# Reshaping a minibinder against a DUF4404 family protein

The surface covered by this binder was mostly helical: a stretch of leucines and aromatic side chains with charged residues along its edges. It belonged to a DUF4404 family protein from Gammaproteobacteria, and the sequence used may represent just one domain.

Target sequence: MASRDLIILLQEFESKLADLEADDAEINQEVRDARHQLRELLSNPDKVPEPDQYLLNRLASVTEHFEAEHPVLTEWLSKLSDLFSRMGL

The starting design was a three-helix minibinder of 89 residues: SREDKEILRGVVRALRREVEEKEEEVEEEEGLTEEERRRNRRTLRNALDLVRIAKKMVAAASEDPGNIAPAAQAVAKIAPFVLALLPSL

Predicted starting complex, target first:
């Protein structure tokens, strides 16, 4: 179960996503999807999700997009993915 | 563990670096209208606000080891959005 402090920060994250408007329709759709997932999570706080395959797939996708020109960023994103593997995901 | 916290801090630092490098690149752009400059500033502020939220979640993990797993999840959810905003500039 996420701590009360993290629940408040997840609410702040959802609120920030509500303020986002991009010129790209695909990005705006991803924002709407993420807000839906966050609202579902916040409505059922006892079911704080374990990291799942969707999250790992998102990290891999982002890492691939930035790999060639952003080596420091992709190194840290890979370490984050390894962290999830150590947590049994 | 200390390694896990360092990974989370490293991810946040890498995200902030990417936003700051993009901000410098955009500031050097010439021929932008005032509306384009306002949009760029709004997008960069949104990206920095997301990084600030991620940093707070990592700080919560530093204060309570029980927060490491949920903080890692939150950072992993935030990172794709920060990075999706940058190409729109």
């Amino acid at each position: 179960m996420a701590s009360r402090d993290l629940i408040i920060l997840l609410q702040e994250f959802e609120s920030k996503l509500a303020d986002l408007e991009a010129d790209d329709a695909e990005i705006n759709q991803e924002v709407r999807d993420a807000r839906h997932q966050l609202r579902e999570l916040l409505s059922n706080p006892d079911k704080v999700p374990e990291p799942d395959q969707y999250l790992l797939n998102r990290l891999a996708s982002v890492t691939e997009h930035f790999e060639a020109e952003h080596p420091v960023l992709t190194e840290w994103l890979s370490k984050l993915s390894d962290l999830f593997s150590r947590m049994g995901l | 563990s200390r390694e896990d916290k360092e990974i989370l801090r490293g991810v946040v630092r890498a995200l902030r670096r990417e936003v700051e490098e993009k901000e410098e690149e955009v500031e050097e752009e010439e021929g932008l209208t005032e509306e384009e400059r306002r949009r760029n500033r709004r997008t960069l502020r949104n990206a920095l606000d997301l990084v600030r939220i991620a940093k707070k979640m990592v700080a919560a993990a530093s204060e309570d080891p029980g927060n490491i797993a949920p903080a890692a999840q939150a950072v992993a959810k935030i990172a794709p959005f920060v990075l999706a905003l940058l190409p729109s500039l």

All structures and outcomes here were computed, with the predicted interface as the basis for judgment, and none were measured. Each variant was compared with the parent sequence, meaning the best design up to that point.

## G10V and R39E

Binder G10, in helix 1, grazed target W76, while R39, in helix 2, formed a salt bridge with target D23. Together, G10V and R39E were a major setback for predicted binding. No reliable complex emerged, leaving no contacts to inspect. Glutamate may have repelled D23, or valine may have crowded W76.

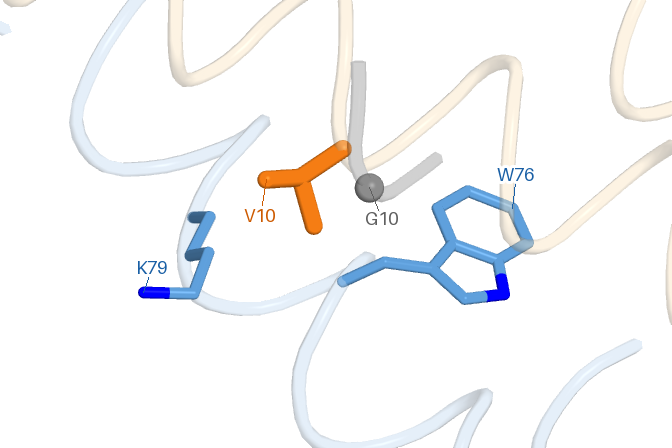
The G10V site with target W76 and K79, showing the old side chain in gray, the new one in orange and target residues in blue. Each close-up shows one of several predicted models, with close polar atoms joined by dashes; the text follows the consensus of the predictions, so the two can differ.

## P70I

Binder P70, in helix 3, rested against target L6. One would expect the P70I variant to bind more tightly than the parent sequence. Isoleucine kept L6 and also reached target A2, L10 and P49, probably filling this nonpolar patch better than the compact proline ring. The replacement was carried forward.

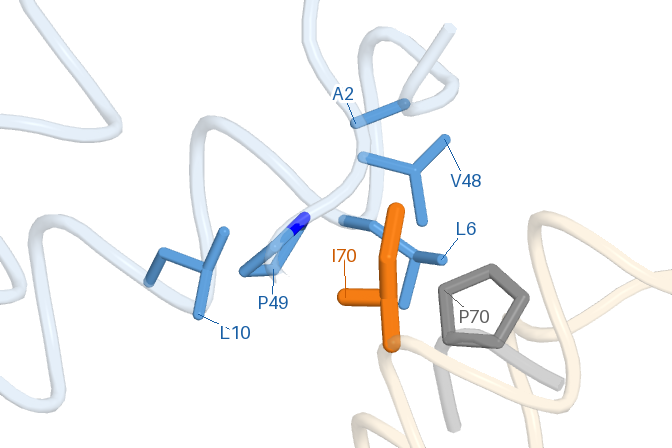
P70I among target A2, L6, L10, V48 and P49.

## A59Q

Binder A59, in helix 2, had no lasting contact with the target. The modelled A59Q complex was likely about as tight as the parent's. Glutamine found no partner either, as expected outside the interface, and was not kept.

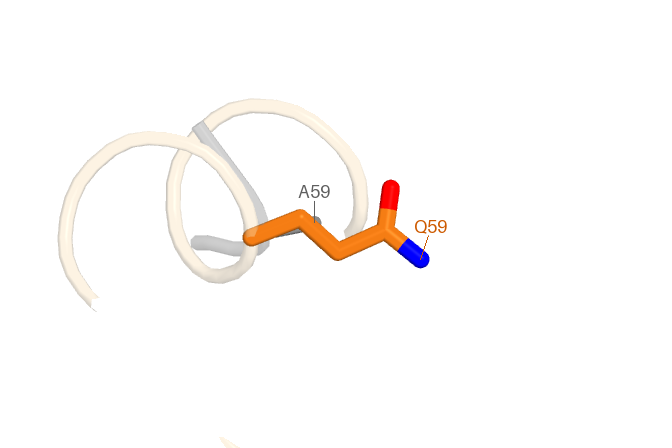
The A59Q site, with no target residue close enough to draw.

## G10V and G66I

Binder G10 skimmed target W76, and G66, in helix 3, skimmed target V48. With G10V and G66I, predicted binding strength shrank. Valine now lay against W76, and isoleucine against target M1 and V48, so added contact was not enough. Either glycine may have allowed a close approach or backbone shape that a branched residue disturbed.

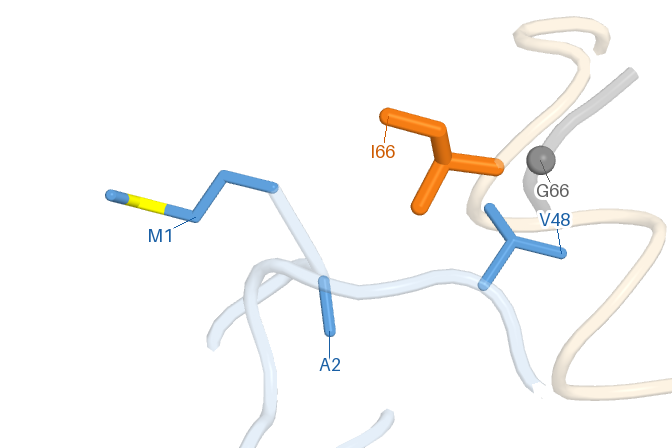
G66I beside target M1, A2 and V48.

## A61L and I78A

Binder A61, in a loop, brushed target L6, and I78, in helix 3, leaned on target F13. The combination of A61L and I78A was a setback for computed binding. Leucine made no consistent contact, while alanine still reached F13 and binder K77 lost it. Thinner coverage of that aromatic ring was a plausible cause, though the replacements were not separated.

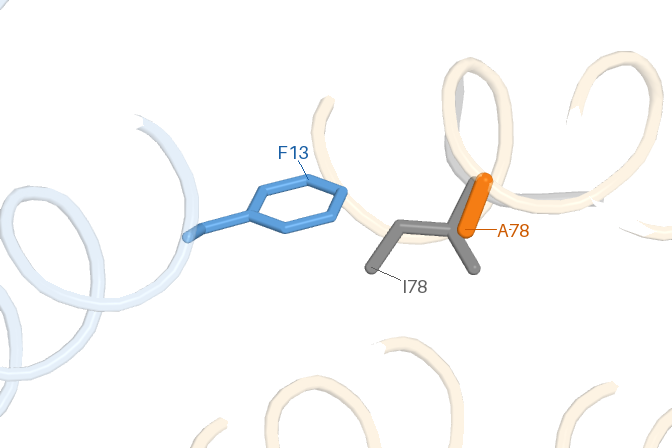
I78A next to target F13.

## M57K and I70L

Binder M57, in helix 2, covered target L9, L10 and F13, and I70 met target A2, L6, L10 and P49. One would expect the M57K and I70L variant to bind far more weakly. Its position on the target could not be modelled with confidence. Burying lysine's charge among hydrophobic residues seemed the likelier problem, although leucine's different branching could have contributed.

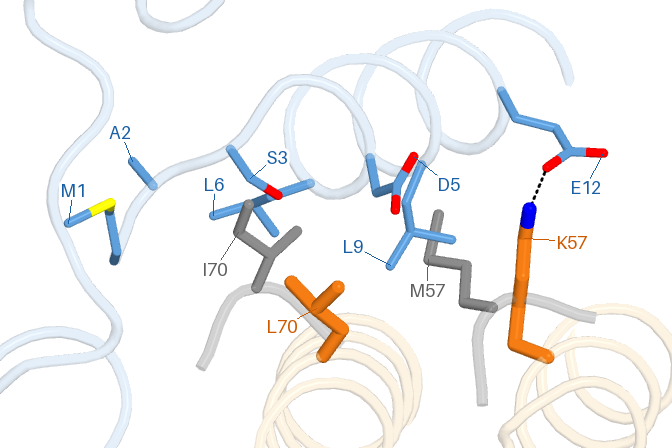
M57K and I70L near target residues including A2, L6, L9 and E12.

## L15F and E18L

In helix 1, binder L15 lightly touched target L73, while E18 lay against L73 and hydrogen-bonded to target H70. The modelled complex bearing L15F and E18L was likely looser than the parent's. Phenylalanine reached target L73 and L77, and leucine met F66 and H70 without the hydrogen bond. Losing that bond may have mattered, as may crowding by the ring, since binder L83 lost contact with L73.

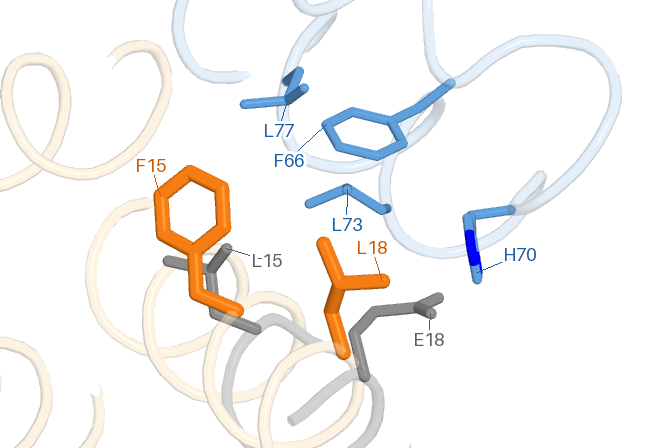
E18L and L15F with target F66, H70, L73 and L77.

## I53V and K77E

Binder I53, in helix 2, sat against target E12, F13 and K16; K77, in helix 3, touched target F13 and hydrogen-bonded to Q37. For the I53V and K77E variant, computed binding strength fell. Valine kept the same neighbors, and glutamate touched F13 and Q37 without the hydrogen bond. Binder N46 and Q73 also lost hydrogen bonds to the target, suggesting that the smaller side chain or reversed charge unsettled the wider interface.

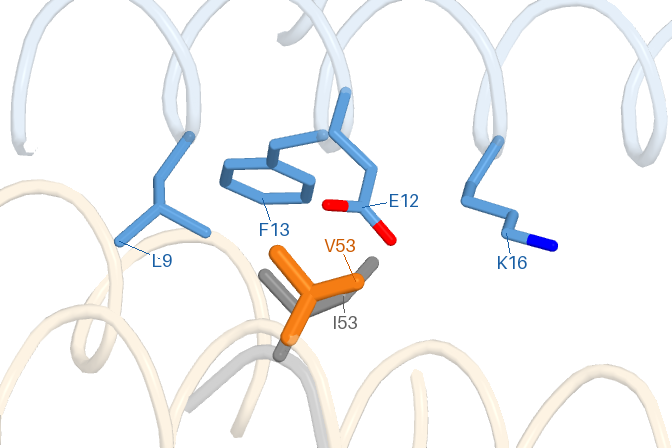
I53V facing target L9, E12, F13 and K16.

## R39L

Binder R39 paired with target D23 through a salt bridge. On its own, R39L was a neutral change for predicted binding, and the parent sequence stayed. Leucine made no stable contact, so the bridge appeared dispensable, perhaps because water competes well for exposed charges. Its loss alone was therefore unlikely to explain the earlier G10V and R39E result.

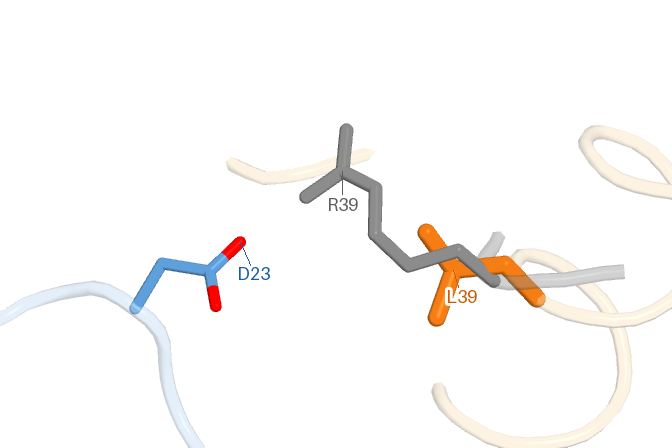
R39L and target D23.

## L8F and A76L

Binder L8, in helix 1, contacted target L83, and A76, in helix 3, nestled against target L55 and F84. One would expect L8F with A76L to bind much more weakly. Phenylalanine added target L80 and F84, and leucine added L59, but the salt bridges to target R86 and D23 disappeared. Two larger side chains converging on F84 may have overfilled the space and shifted the binder.

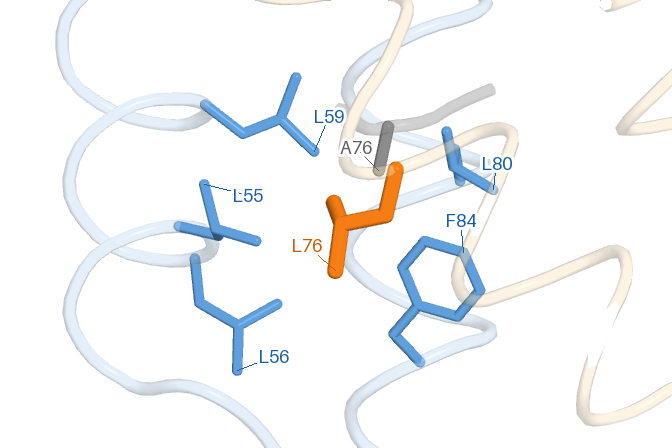
A76L among target L55, L56, L59, L80 and F84.

## R17W and N67Q

Binder R17, in helix 1, only brushed target V72, and N67, in helix 3, touched target L6. The predicted complex with R17W and N67Q was likely no different in strength from the parent's. Tryptophan found no steady partner and glutamine retained L6, leaving the interface much as before. Neither was kept.

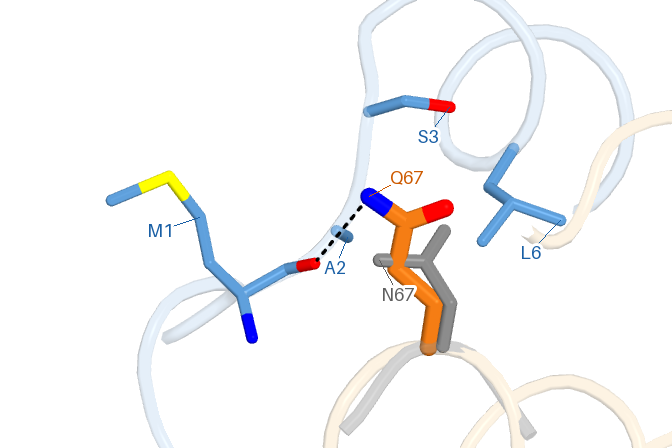
N67Q near target M1, A2, S3 and L6.

## Q73R and F81L

In helix 3, binder Q73 hydrogen-bonded to the backbone of target P49 and touched P51 and F84, while F81 contacted target L17, E30, V31 and A34. With Q73R and F81L, predicted binding strength grew, and both entered the parent sequence. Arginine lay along target P49, F84 and L89 and hydrogen-bonded to the E50 backbone; leucine retained only E30. Binder I68 and A69 gained target M87 and L89, and K77 formed a salt bridge with target D52. Helix 3 may have settled more favorably, though neither replacement could be credited alone.

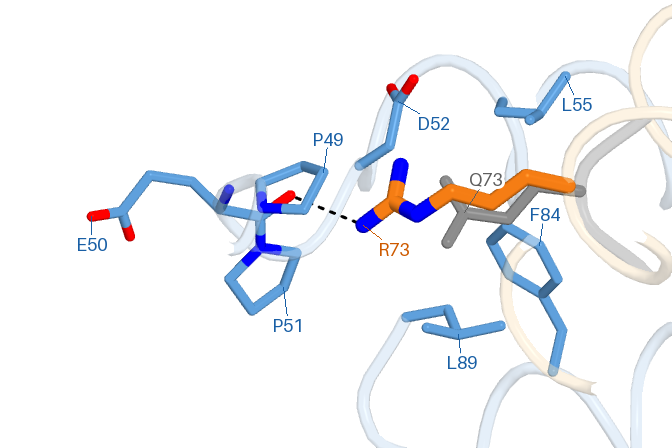
Q73R with target P49, E50, D52, F84 and L89.

## L15F and L83A

Binder L15 grazed target L73, and binder L83, in helix 3, fitted against target V62, F66 and L73. Introduced together, L15F and L83A were a setback for modelled binding. Phenylalanine reached target F66, L73 and L77, while alanine lost L73. The ring may have been a poor substitute for the lost leucine, or a liability itself, since both variants containing it lost ground.

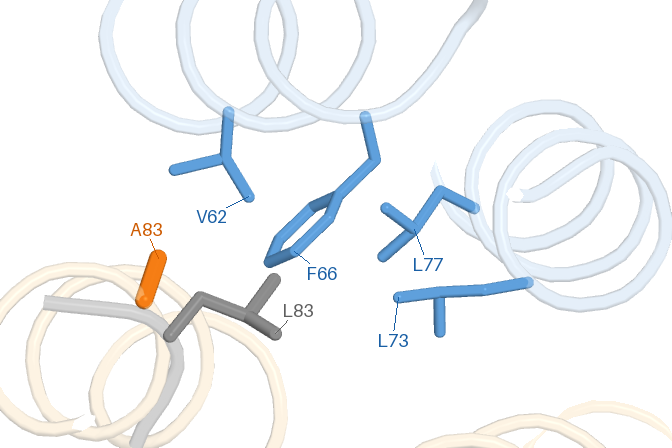
L83A facing target V62, F66, L73 and L77.

## M57L and P80L

Binder M57 lay on target L6, L9 and L10, and P80, in helix 3, on target R58 and V62. One would expect the M57L and P80L variant to bind more tightly, and it became the parent sequence. Binder L57 kept L9 and L10, binder L80 kept both of proline's partners, and binder A74 and L81 gained target F13. Position 57 stayed hydrophobic, while removing proline restored a backbone hydrogen-bond donor and possibly regularized helix 3. Either could have helped.

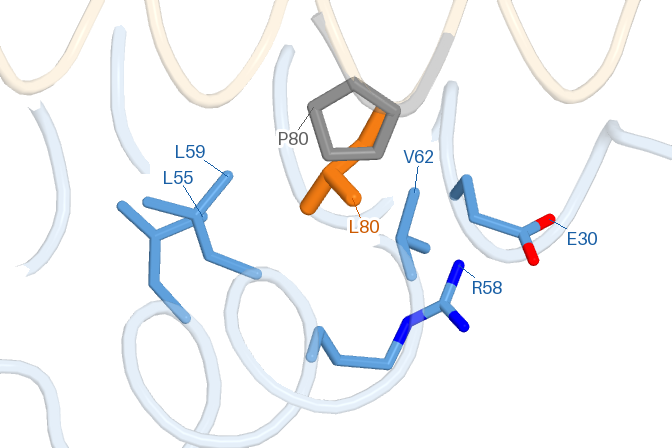
P80L near target E30, L55, R58, L59 and V62.

## G10Y and K56I

Binder G10 sat just within reach of target W76, while K56, in helix 2, touched target L9 and formed a salt bridge with E12. The computed complex bearing G10Y and K56I was likely far looser than the parent's. Tyrosine pressed on W76, and isoleucine kept L9 but lost the bridge. That loss may have hurt, and every variant enlarging G10 had fared poorly, hinting at limited room, although each carried a second replacement.

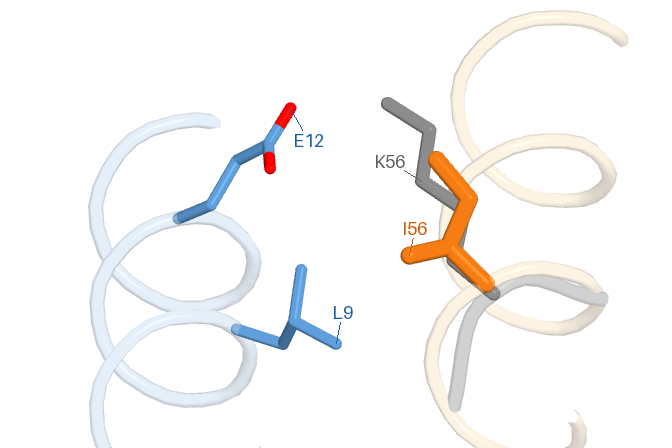
K56I beside target L9 and E12.

## V11W and A69L

Binder V11, in helix 1, contacted target W76 and L80, and A69, in helix 3, touched target L89. For the V11W and A69L variant, predicted binding strength shrank sharply. Tryptophan added target L73 and L77, and leucine traded L89 for F84 and M87. Meanwhile, binder L50 lost target L20 and I70 lost target L10, suggesting that bulk on one side pried the other side away.

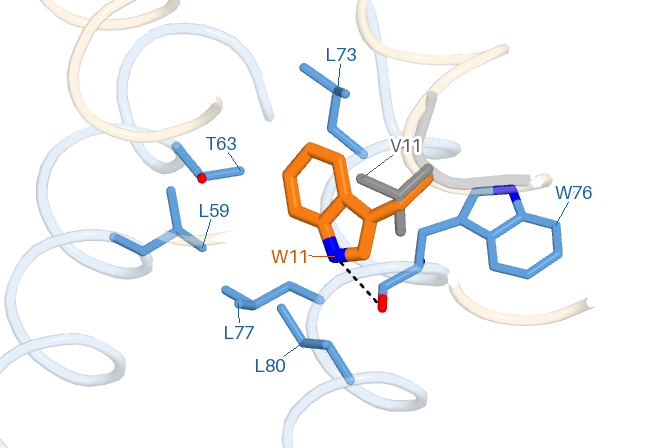
V11W among target L73, W76, L77 and L80.

## A74S and A79K

In helix 3, binder A74 touched target F13, and A79 skimmed target L77. The pairing of A74S and A79K was neutral for predicted binding and was not adopted. Serine retained F13, while lysine lay against target L59 and hydrogen-bonded to the L73 backbone. Gains may have been offset by losses, including binder R73's contacts with target P49 and F84.

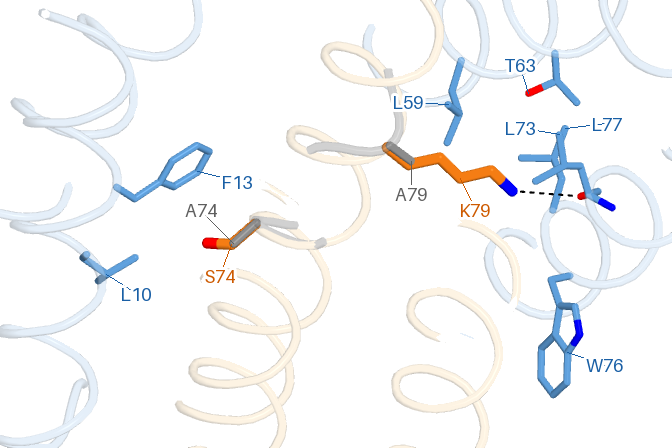
A79K and A74S with target residues including F13, L59, L73 and L77.

## R73S

Binder R73 touched target P49 and F84, hydrogen-bonded to the E50 backbone and formed a salt bridge with D52. One would expect the R73S variant to bind about as tightly as the parent sequence, which was retained. Serine made only glancing contacts, but binder A69 and I70 picked up P49, perhaps compensating. Arginine thus appeared unnecessary here, a caution against crediting it for the earlier gain with F81L.

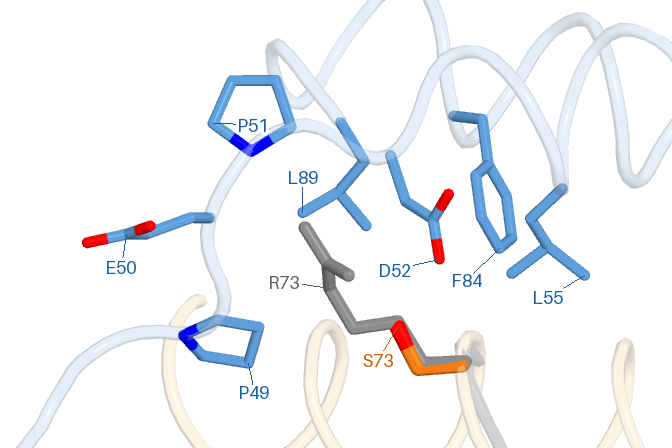
R73S near target P49, E50, D52, F84 and L89.

## The final design and what the target wants

The best design carried M57L, P70I, Q73R, P80L and F81L. It had a confidently modelled interface and was predicted to bind far better than the starting design.

Final sequence: SREDKEILRGVVRALRREVEEKEEEVEEEEGLTEEERRRNRRTLRNALDLVRIAKKLVAAASEDPGNIAIAARAVAKIALLVLALLPSL

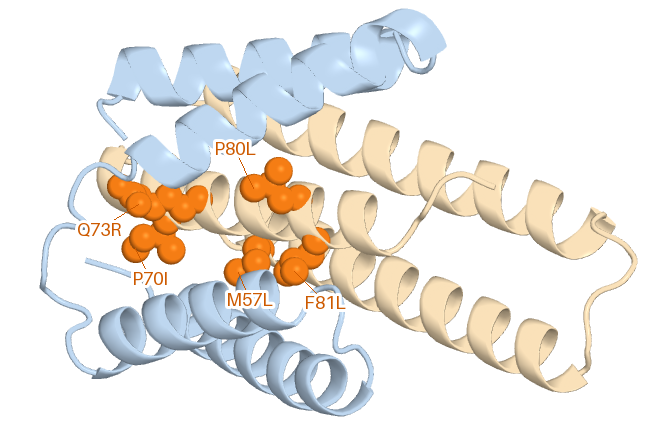
The final complex, with the target in pale blue, the binder in pale orange and side chains that differ from the start as orange spheres.

The predictions favored medium-sized aliphatic side chains over the target's hydrophobic surface. The clearest case was isoleucine at binder position 70, against target A2, L6 and L10, the only gain traced to a single replacement. Paired replacements supported leucine at binder 57, by target L9 and L10; at 80, by R58 and V62; and at 81, by F13, E30 and V31. They also favored keeping binder I53 and I78 on target F13, and binder L83 on target F66 and L73.

Among polar contacts, the predictions tentatively favored preserving binder E18 with target H70, K56 with E12, and K77 with Q37. Binder positions 39, 59 and 73 each accepted a quite different side chain.

The changes to avoid, on the less certain evidence of pairs, were a charge at binder 57, an acid at 39, and extra bulk at 8, 10, 11, 15, 66, 69 or 76. Larger residues there often touched more of the target while predicted binding weakened, so a close fit appeared to matter more than added contact.